User: How does this nanobody sit on its target, a T9SS type A sorting domain-containing protein from Chryseobacterium?
Target: MQLNAVNSLEVKSVEIDGGFSVYPNPVKELLYVKASGDISEFHIYNFVGQKIHSEKNTSKTPQLNVAHLPSGNYMLQLIYKNGNSSSVRFIKE
Starting binder: QVQLVESGGGLVQAEGSLRLSCLVSGDSLFFYSMGWYRQAPGKQREFVARISRDGSTKYADSVRGRFTISKDNSKKTLYLQMGSLQPEDTAVYYCRLEGWDDYWGQGTQVTVSS

Computed backbone of the complex, before any changes:
């Protein structure tokens, strides 16, 4: 069921976060992304949920230029080539 | 405080149709996308479909043209219309809500008999 059904012991790990990170955080200009899966796309959302950036990944060592974003809190969503997705928060200085 | 409850699963014959629903309970929830995933026995959970906040959609290749994801914001419900079902679609289907936090439902079984 277990799965992680009601999310106890048998619950499957639903986390896709165990293989990716961003740095530096906080960031001024370039945000580097380390992920265990093949990334297809990046989406950035501001803290009110608006998608403010979308970019296809063309690199094996992905990085995002965020120099022109206002200071604040953001969410980076990674879309993997298999369709799965992961998200992480970051702070722009 | 946020719960996702799937319904609409069941047993259906091949080529049949089912509509899955996912009711989202809770307020002040802030999210970027909602989606459906599935897990067949002995396999890893796999992506089925996603609808973003702006209404744009994405589908796994295996279901494109047969499944349609949609949402009704007034009812706080995510739907998956599944048509032309095949035995390979047999799985537990989970809804997912992705925002500042990541939420999953408990799943609903879909069984497609030949």
């Amino acid at each position: 069921m277990q799965l992680n059904a009601v999310n106890s012991l048998e619950v499957k790990s639903v986390e896709i976060d165990g293989g990716f990170s961003v740095y530096p955080n906080p960031v001024k200009e370039l945000l580097y992304v380390k992920a265990s899966g093949d990334i297809s796309e990046f989406h950035i959302y501001n803290f009110v949920g608006q998608k403010i950036h979308s970019e296809k990944n063309t690199s094996k060592t992905p990085q995002l230029n965020v120099a022109h974003l206002p200071s604040g809190n953001y969410m980076l969503q990674l879309i993997y080539k298999n369709g799965n997705s992961s998200s992480v928060r970051f702070i722009k200085e | 405080q946020v719960q996702l409850v799937e319904s609409g699963g069941g047993l259906v014959q091949a080529e049949g149709s089912l509509r899955l629903s996912c009711l989202v309970s809770g307020d002040s929830l802030f999210f970027y996308s909602m989606g459906w995933y599935r897990q067949a026995p002995g396999k890893q959970r796999e992506f089925v479909a996603r609808i973003s906040r702006d209404g744009s959609t994405k589908y796994a290749d295996s279901v494109r043209g047969r499944f349609t994801i949609s949402k009704d914001n007034s009812k706080k419900t995510l739907y998956l219309q599944m048509g032309s079902l095949q035995p390979e679609d047999t799985a537990v289907y989970y809804c997912r809500l992705e925002g500042w936090d990541d939420y999953w439902g408990q799943g609903t079984q879909v069984t497609v008999s030949s």

Reply: All structures and effects here come from prediction and may not match real binding. Numbering is sequential along each chain, not an antibody scheme.

In CDR1, F30 and Y32 cover a target patch formed by Y45, F47, V48, G49 and M75. CDR2's R50 and R53 hydrogen-bond to the target's backbone. In CDR3, R96 and E98 bond to the strand carrying target S85, while W100 lies against target F47 and R89. This is the first template, the design each variant is built on and compared with.

User: Sort Y32→W with R53→F and D102→F: stronger binder, weaker binder or no change?

Reply: Much weaker, by prediction. The model cannot place this variant reliably. Tryptophan may crowd the target's Y45 and M75, and phenylalanine cannot replace R53's side-chain hydrogen bonding, but the three changes cannot be separated.

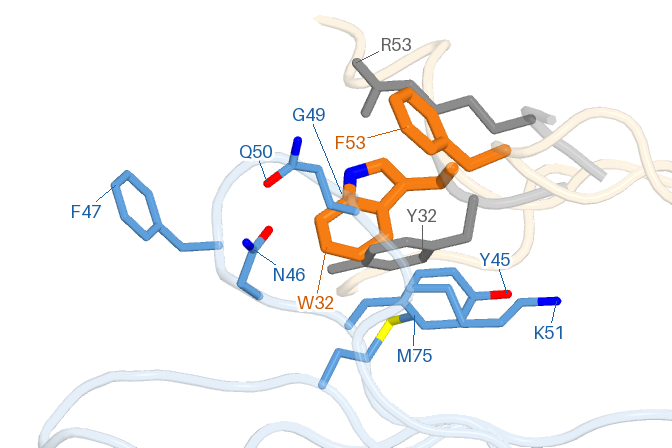
Y32→W and R53→F near target Y45, G49 and M75, with old side chains gray, new ones orange and target residues blue. Dashes in these pictures mark polar contacts in a single prediction; the text counts only contacts that most of the models share.

User: Can Y32→L with G55→D out-bind the template?

Reply: Yes, it is predicted to, and it becomes the template. The binder resettles, with L32 still against target Y45 and M75 but touching Q77 instead of G49. Position 55 stays off the target, so leucine's fit is the likelier cause, though neither change is tried alone.

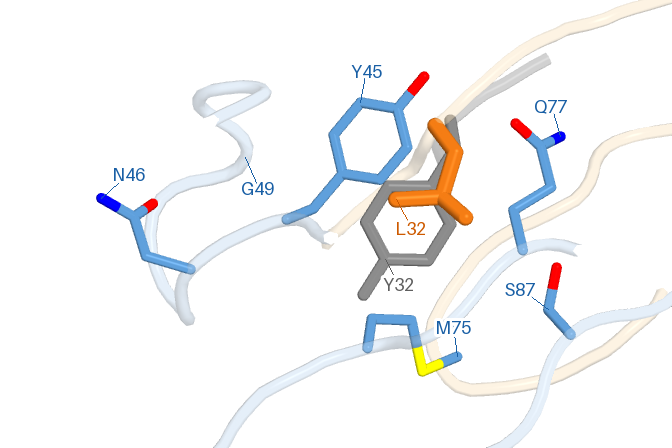
Y32→L among target Y45, M75 and Q77.

User: Would you call R96→S with E98→Q stronger or weaker?

Reply: Far weaker in the model, which finds no dependable binding arrangement. In the template, R96 hydrogen-bonds to target N84 and S85, and E98 to Q77, S85 and S87. Shortening one and neutralizing the other probably unravels that network.

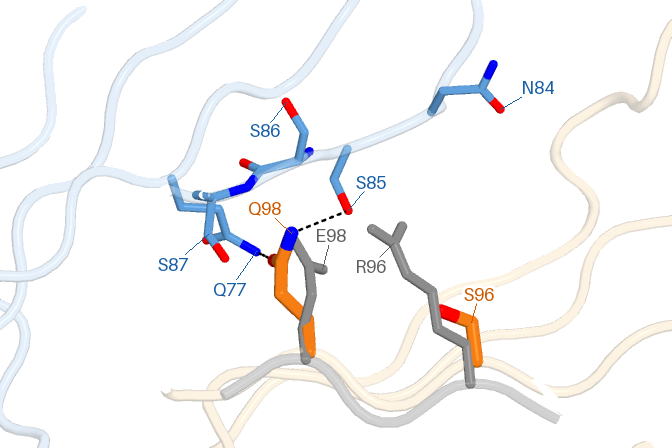
R96→S and E98→Q beside target Q77, N84, S85 and S87.

User: Should G99→E with Y103→F be avoided?

Reply: Yes, predicted binding drops sharply, and the placement becomes uncertain. G99 only grazes target M75, and Y103 has no lasting contact. A charged side chain may fit poorly beside that methionine, or the loop may need glycine's flexibility.

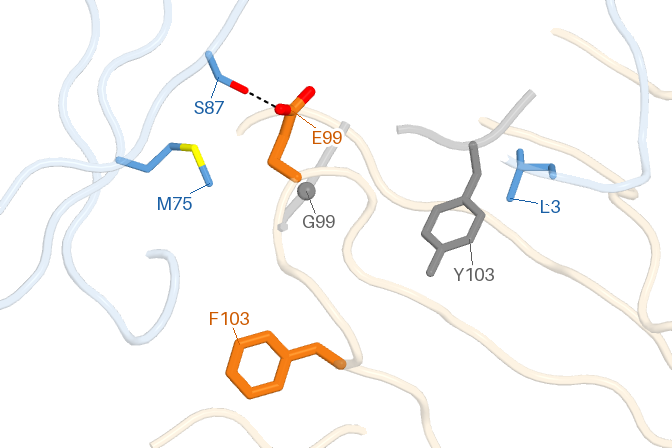
G99→E and Y103→F with target L3, M75 and S87.

User: Before I order R50→Q, does it hurt binding?

Reply: Yes, binding is expected to suffer. Glutamine keeps the hydrogen bond to target S85 but loses arginine's contact with I79 and its bond to the G83 backbone. It may simply be too short.

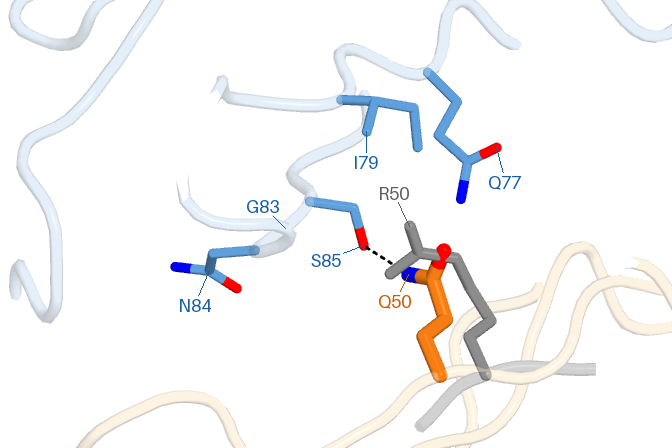
R50→Q near target I79, G83 and S85.

User: Where do F30→Y, L32→P and D102→Q fall together: stronger, weaker or unchanged?

Reply: Weaker, the model says. The binder shifts, Y30 leaves the target's F47, V48, G49 and M75, and both P32 and E98 lose target Q77. Q102 gains a hydrogen bond to target S87, apparently too little to compensate.

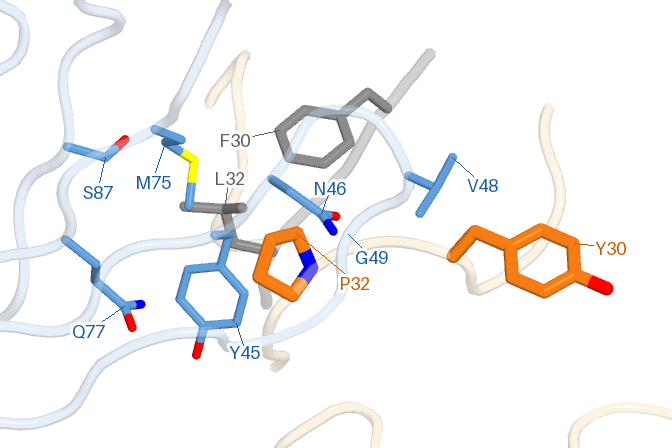
L32→P and F30→Y near target Y45, V48, M75 and Q77.

User: Could R53→S beat the template?

Reply: Yes, it is predicted to bind better and is carried forward. Arginine was only resting against target G49, whereas serine hydrogen-bonds to its backbone. The binder adjusts, and its S56 now bonds to target K51. Removing a positive charge near that lysine may also help.

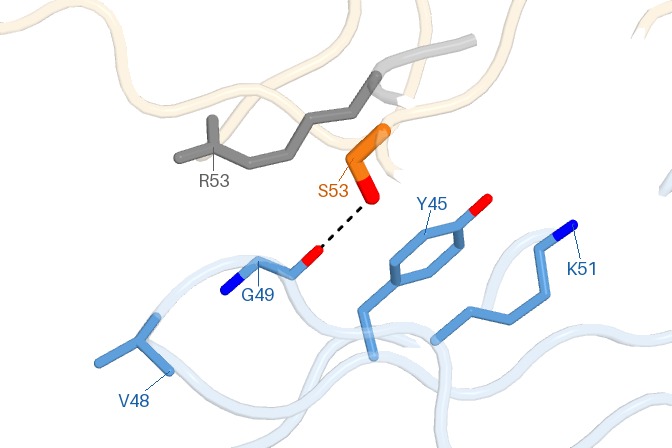
R53→S beside target G49 and K51.

User: If L32→F and S52→G are made, is the result stronger or weaker?

Reply: Weaker, as modelled. F32 adds target Q77 and S87 to leucine's Y45 and M75, while G52 gives up faint contact with target Y45 and K51. These contacts do not clearly explain the drop.

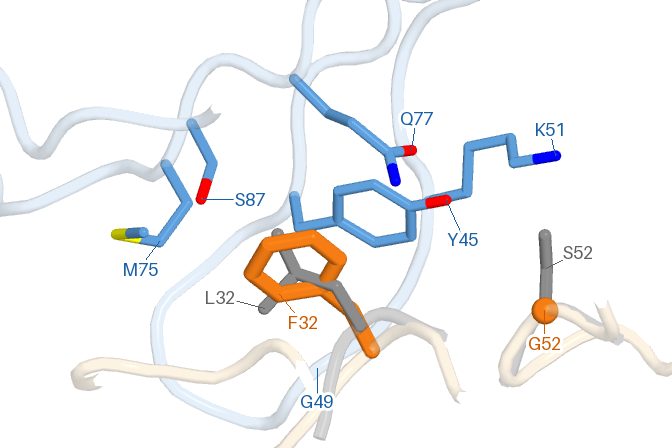
L32→F and S52→G near target Y45, K51, M75 and Q77.

User: Is G99→F one to avoid?

Reply: Yes, computed binding falls steeply. Where glycine only brushed the target, the ring presses against its Y45 and M75, and the binder's F30 loses target F47 and G49. As with glutamate, this suggests the position has little tolerance for a large side chain.

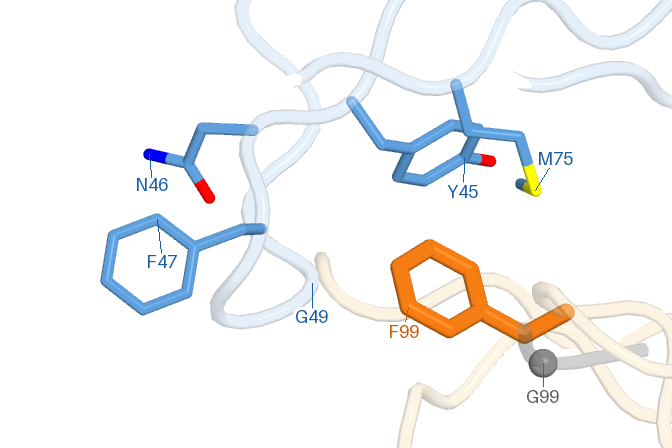
G99→F beside target Y45, F47 and M75.

User: Would ordering R96→H cost me binding?

Reply: Yes, the prediction is weaker. Histidine loses arginine's hydrogen bonds to target N84 and S85, and the binder's Y37 also lets go of N84. Arginine's reach and multiple donors seem to matter here.

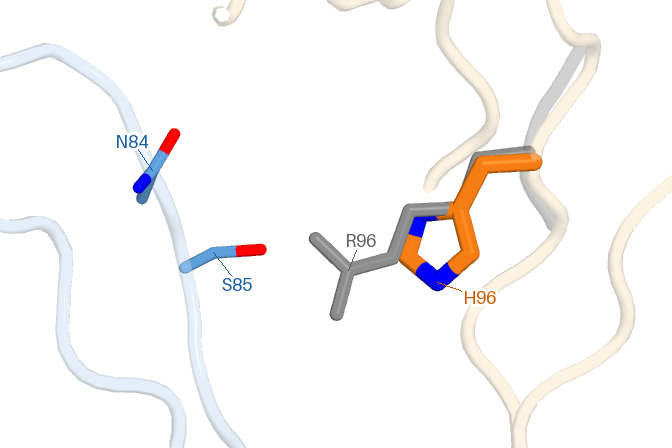
R96→H with target N84 and S85.

User: Which bin takes F31→Y with L32→I and S56→D: stronger, weaker or no change?

Reply: Stronger, by prediction, so this is the new template. I32 holds target Y45 and M75 and regains Q77. D56 turns a hydrogen bond with target K51 into a salt bridge, while Y31, like F31, only skims target G49. Fit and charge pairing may both contribute.

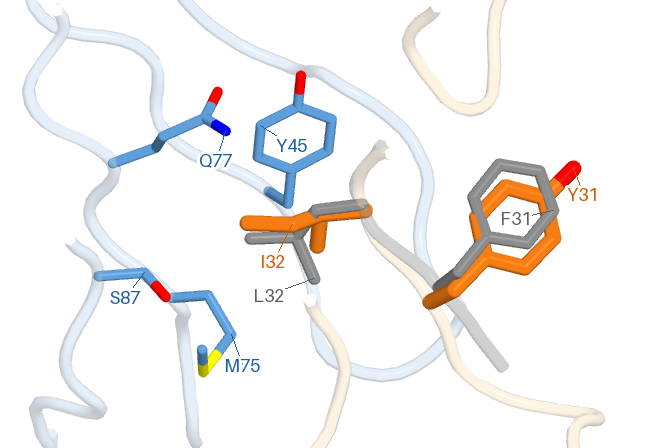
L32→I and F31→Y with target Y45, M75 and Q77.

User: Can R50→Y outdo that template?

Reply: No, the model has them tied, so R50 stays. Tyrosine trades the bond to target G83's backbone for one to Q77 and lies against I79. Given glutamine's result, size may count for more here than charge.

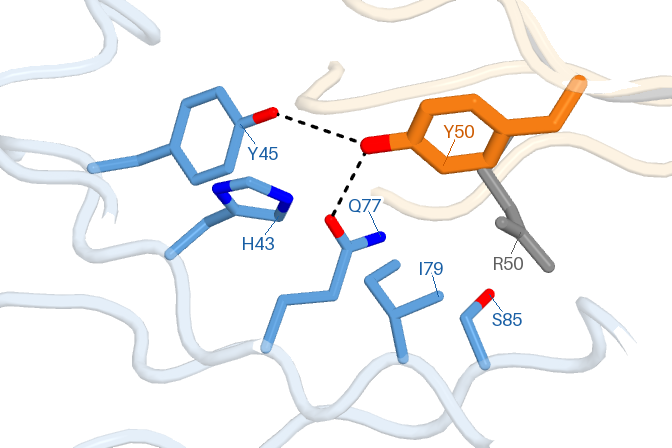
R50→Y near target Q77 and I79, with the old binder overlaid on the new pose.

User: Do Y31→D, S52→G and D54→G together make it stronger or weaker?

Reply: Much weaker, in the prediction. None of the new residues holds the target. D54's salt bridge to target K51 disappears, as does S53's bond to target G49. The lost charge pair is a plausible cause, though two new glycines could also loosen CDR2.

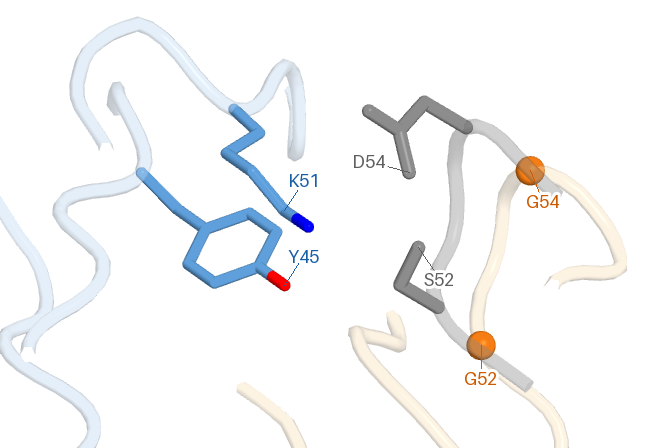
D54→G and S52→G near target Y45 and K51.

User: Should I steer clear of F30→Y with D54→W?

Reply: Yes, modelled binding declines. Y30 keeps phenylalanine's contacts and adds a bond to target N46's backbone. However, W54 gives up the K51 salt bridge to lie against target G49 and Q50, and the binder shifts, taking W100 off target F47. Either change could be responsible.

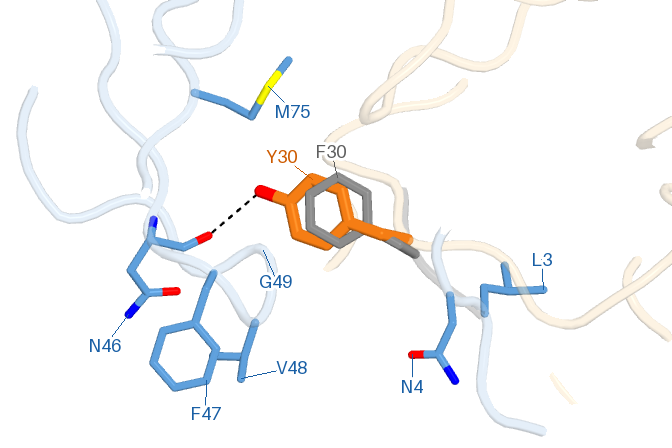
F30→Y near target N46, F47, V48 and M75, with the old binder overlaid on the new pose.

User: Before F30→G goes on the order sheet, does it hurt?

Reply: No, it is predicted to be essentially neutral, and the template keeps F30. Glycine gives up most of the ring's contact with target F47, V48, G49 and M75. The binder's W100 may compensate, bonding to target F47's backbone and touching N73 and Y74.

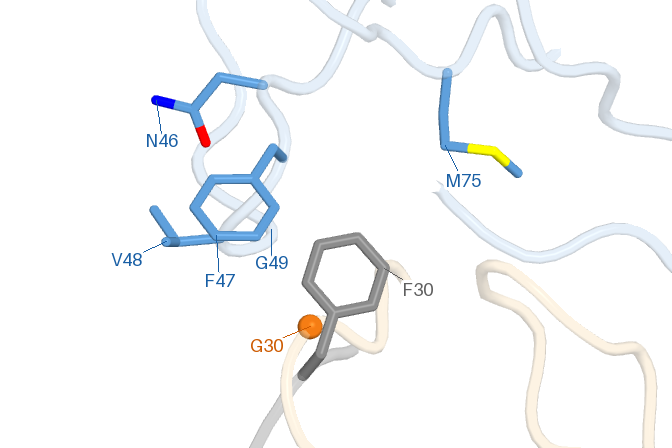
F30→G beside target F47, V48, G49 and M75.

User: Sort S52→L with S53→Q and G99→F: stronger, weaker or the same?

Reply: Far weaker, as computed. Q53 keeps the bond to target G49, but L52 and F99 touch the target only lightly, and both F30 and I32 lose target M75. G99→F was strongly unfavorable alone on an earlier template, so it is the main suspect.

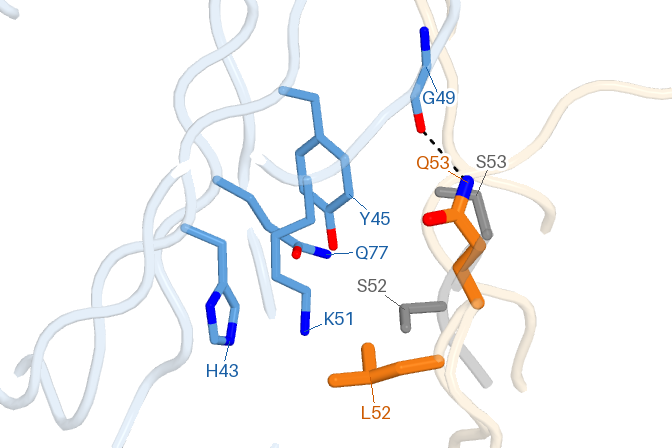
S53→Q and S52→L near target H43, G49, K51 and Q77.

User: Can D56→P out-bind the template?

Reply: No, it is predicted to fall far short. Proline loses the salt bridge to target K51, although the binder's D55 forms one instead. The binder moves, and S53 and S33 lose their bonds to target G49 and Q77, respectively. Proline probably distorts CDR2.

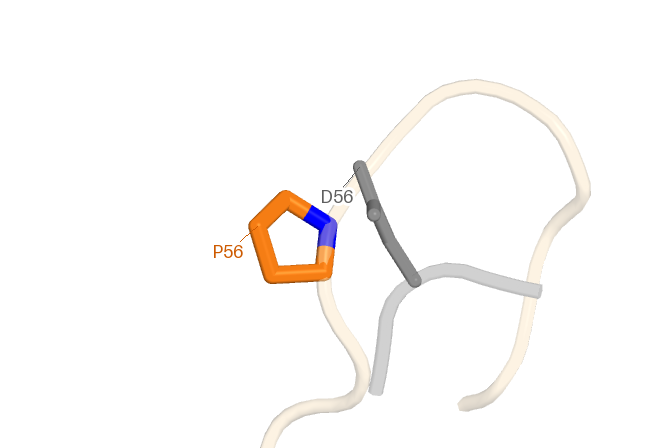
D56→P, with the old binder overlaid on the new pose and no target residue near enough to draw.

User: Would you call D56→Q stronger or weaker?

Reply: Neither; predicted binding is comparable, and D56 stays. Glutamine replaces the salt bridge to target K51 with a hydrogen bond. The charge therefore seems dispensable here, and proline's penalty more likely reflects loop shape.

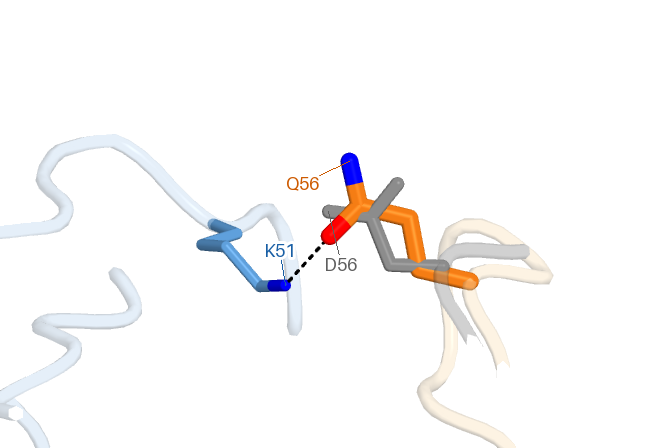
D56→Q beside target K51.

User: Which design comes out best overall?

Reply: The one carrying F31→Y, Y32→I, R53→S, G55→D and S56→D. It is predicted to bind far better than the start, with a confidently modelled interface.
Final binder: QVQLVESGGGLVQAEGSLRLSCLVSGDSLFYISMGWYRQAPGKQREFVARISSDDDTKYADSVRGRFTISKDNSKKTLYLQMGSLQPEDTAVYYCRLEGWDDYWGQGTQVTVSS

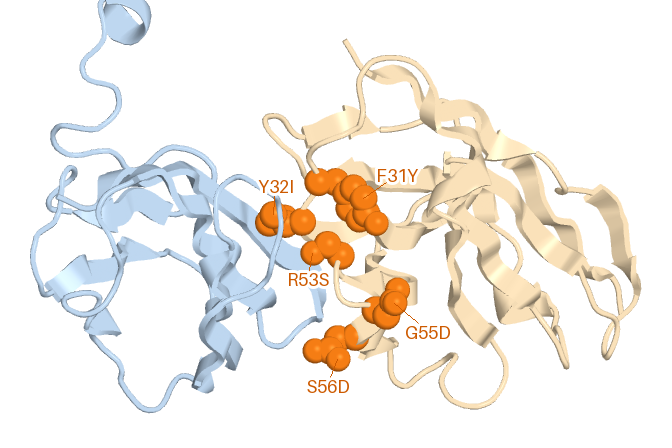
The final complex, with the target pale blue, the binder pale orange and side chains that differ from the start as orange spheres.

User: What does this target want from a binder?

Reply: The predictions favor a branched aliphatic residue at binder position 32, against target Y45 and M75, and a small hydrogen-bonding one at 53, beside target G49. They favor R96 and E98 for the polar network with target Q77, N84, S85 and S87, and a large polar residue, arginine or tyrosine, at 50. Target K51 appears to suit aspartate at 54 and either aspartate or glutamine at 56. W100 lies against target F47 and R89 but is never varied, while the ring at 30 is dispensable despite its contacts.

The predictions argue against bulk at 99, proline at 56, glutamine at 50 and histidine at 96. Aromatics or proline at 32, glycine at 52 and loss of D54 also look unfavorable, though these appear only alongside other changes.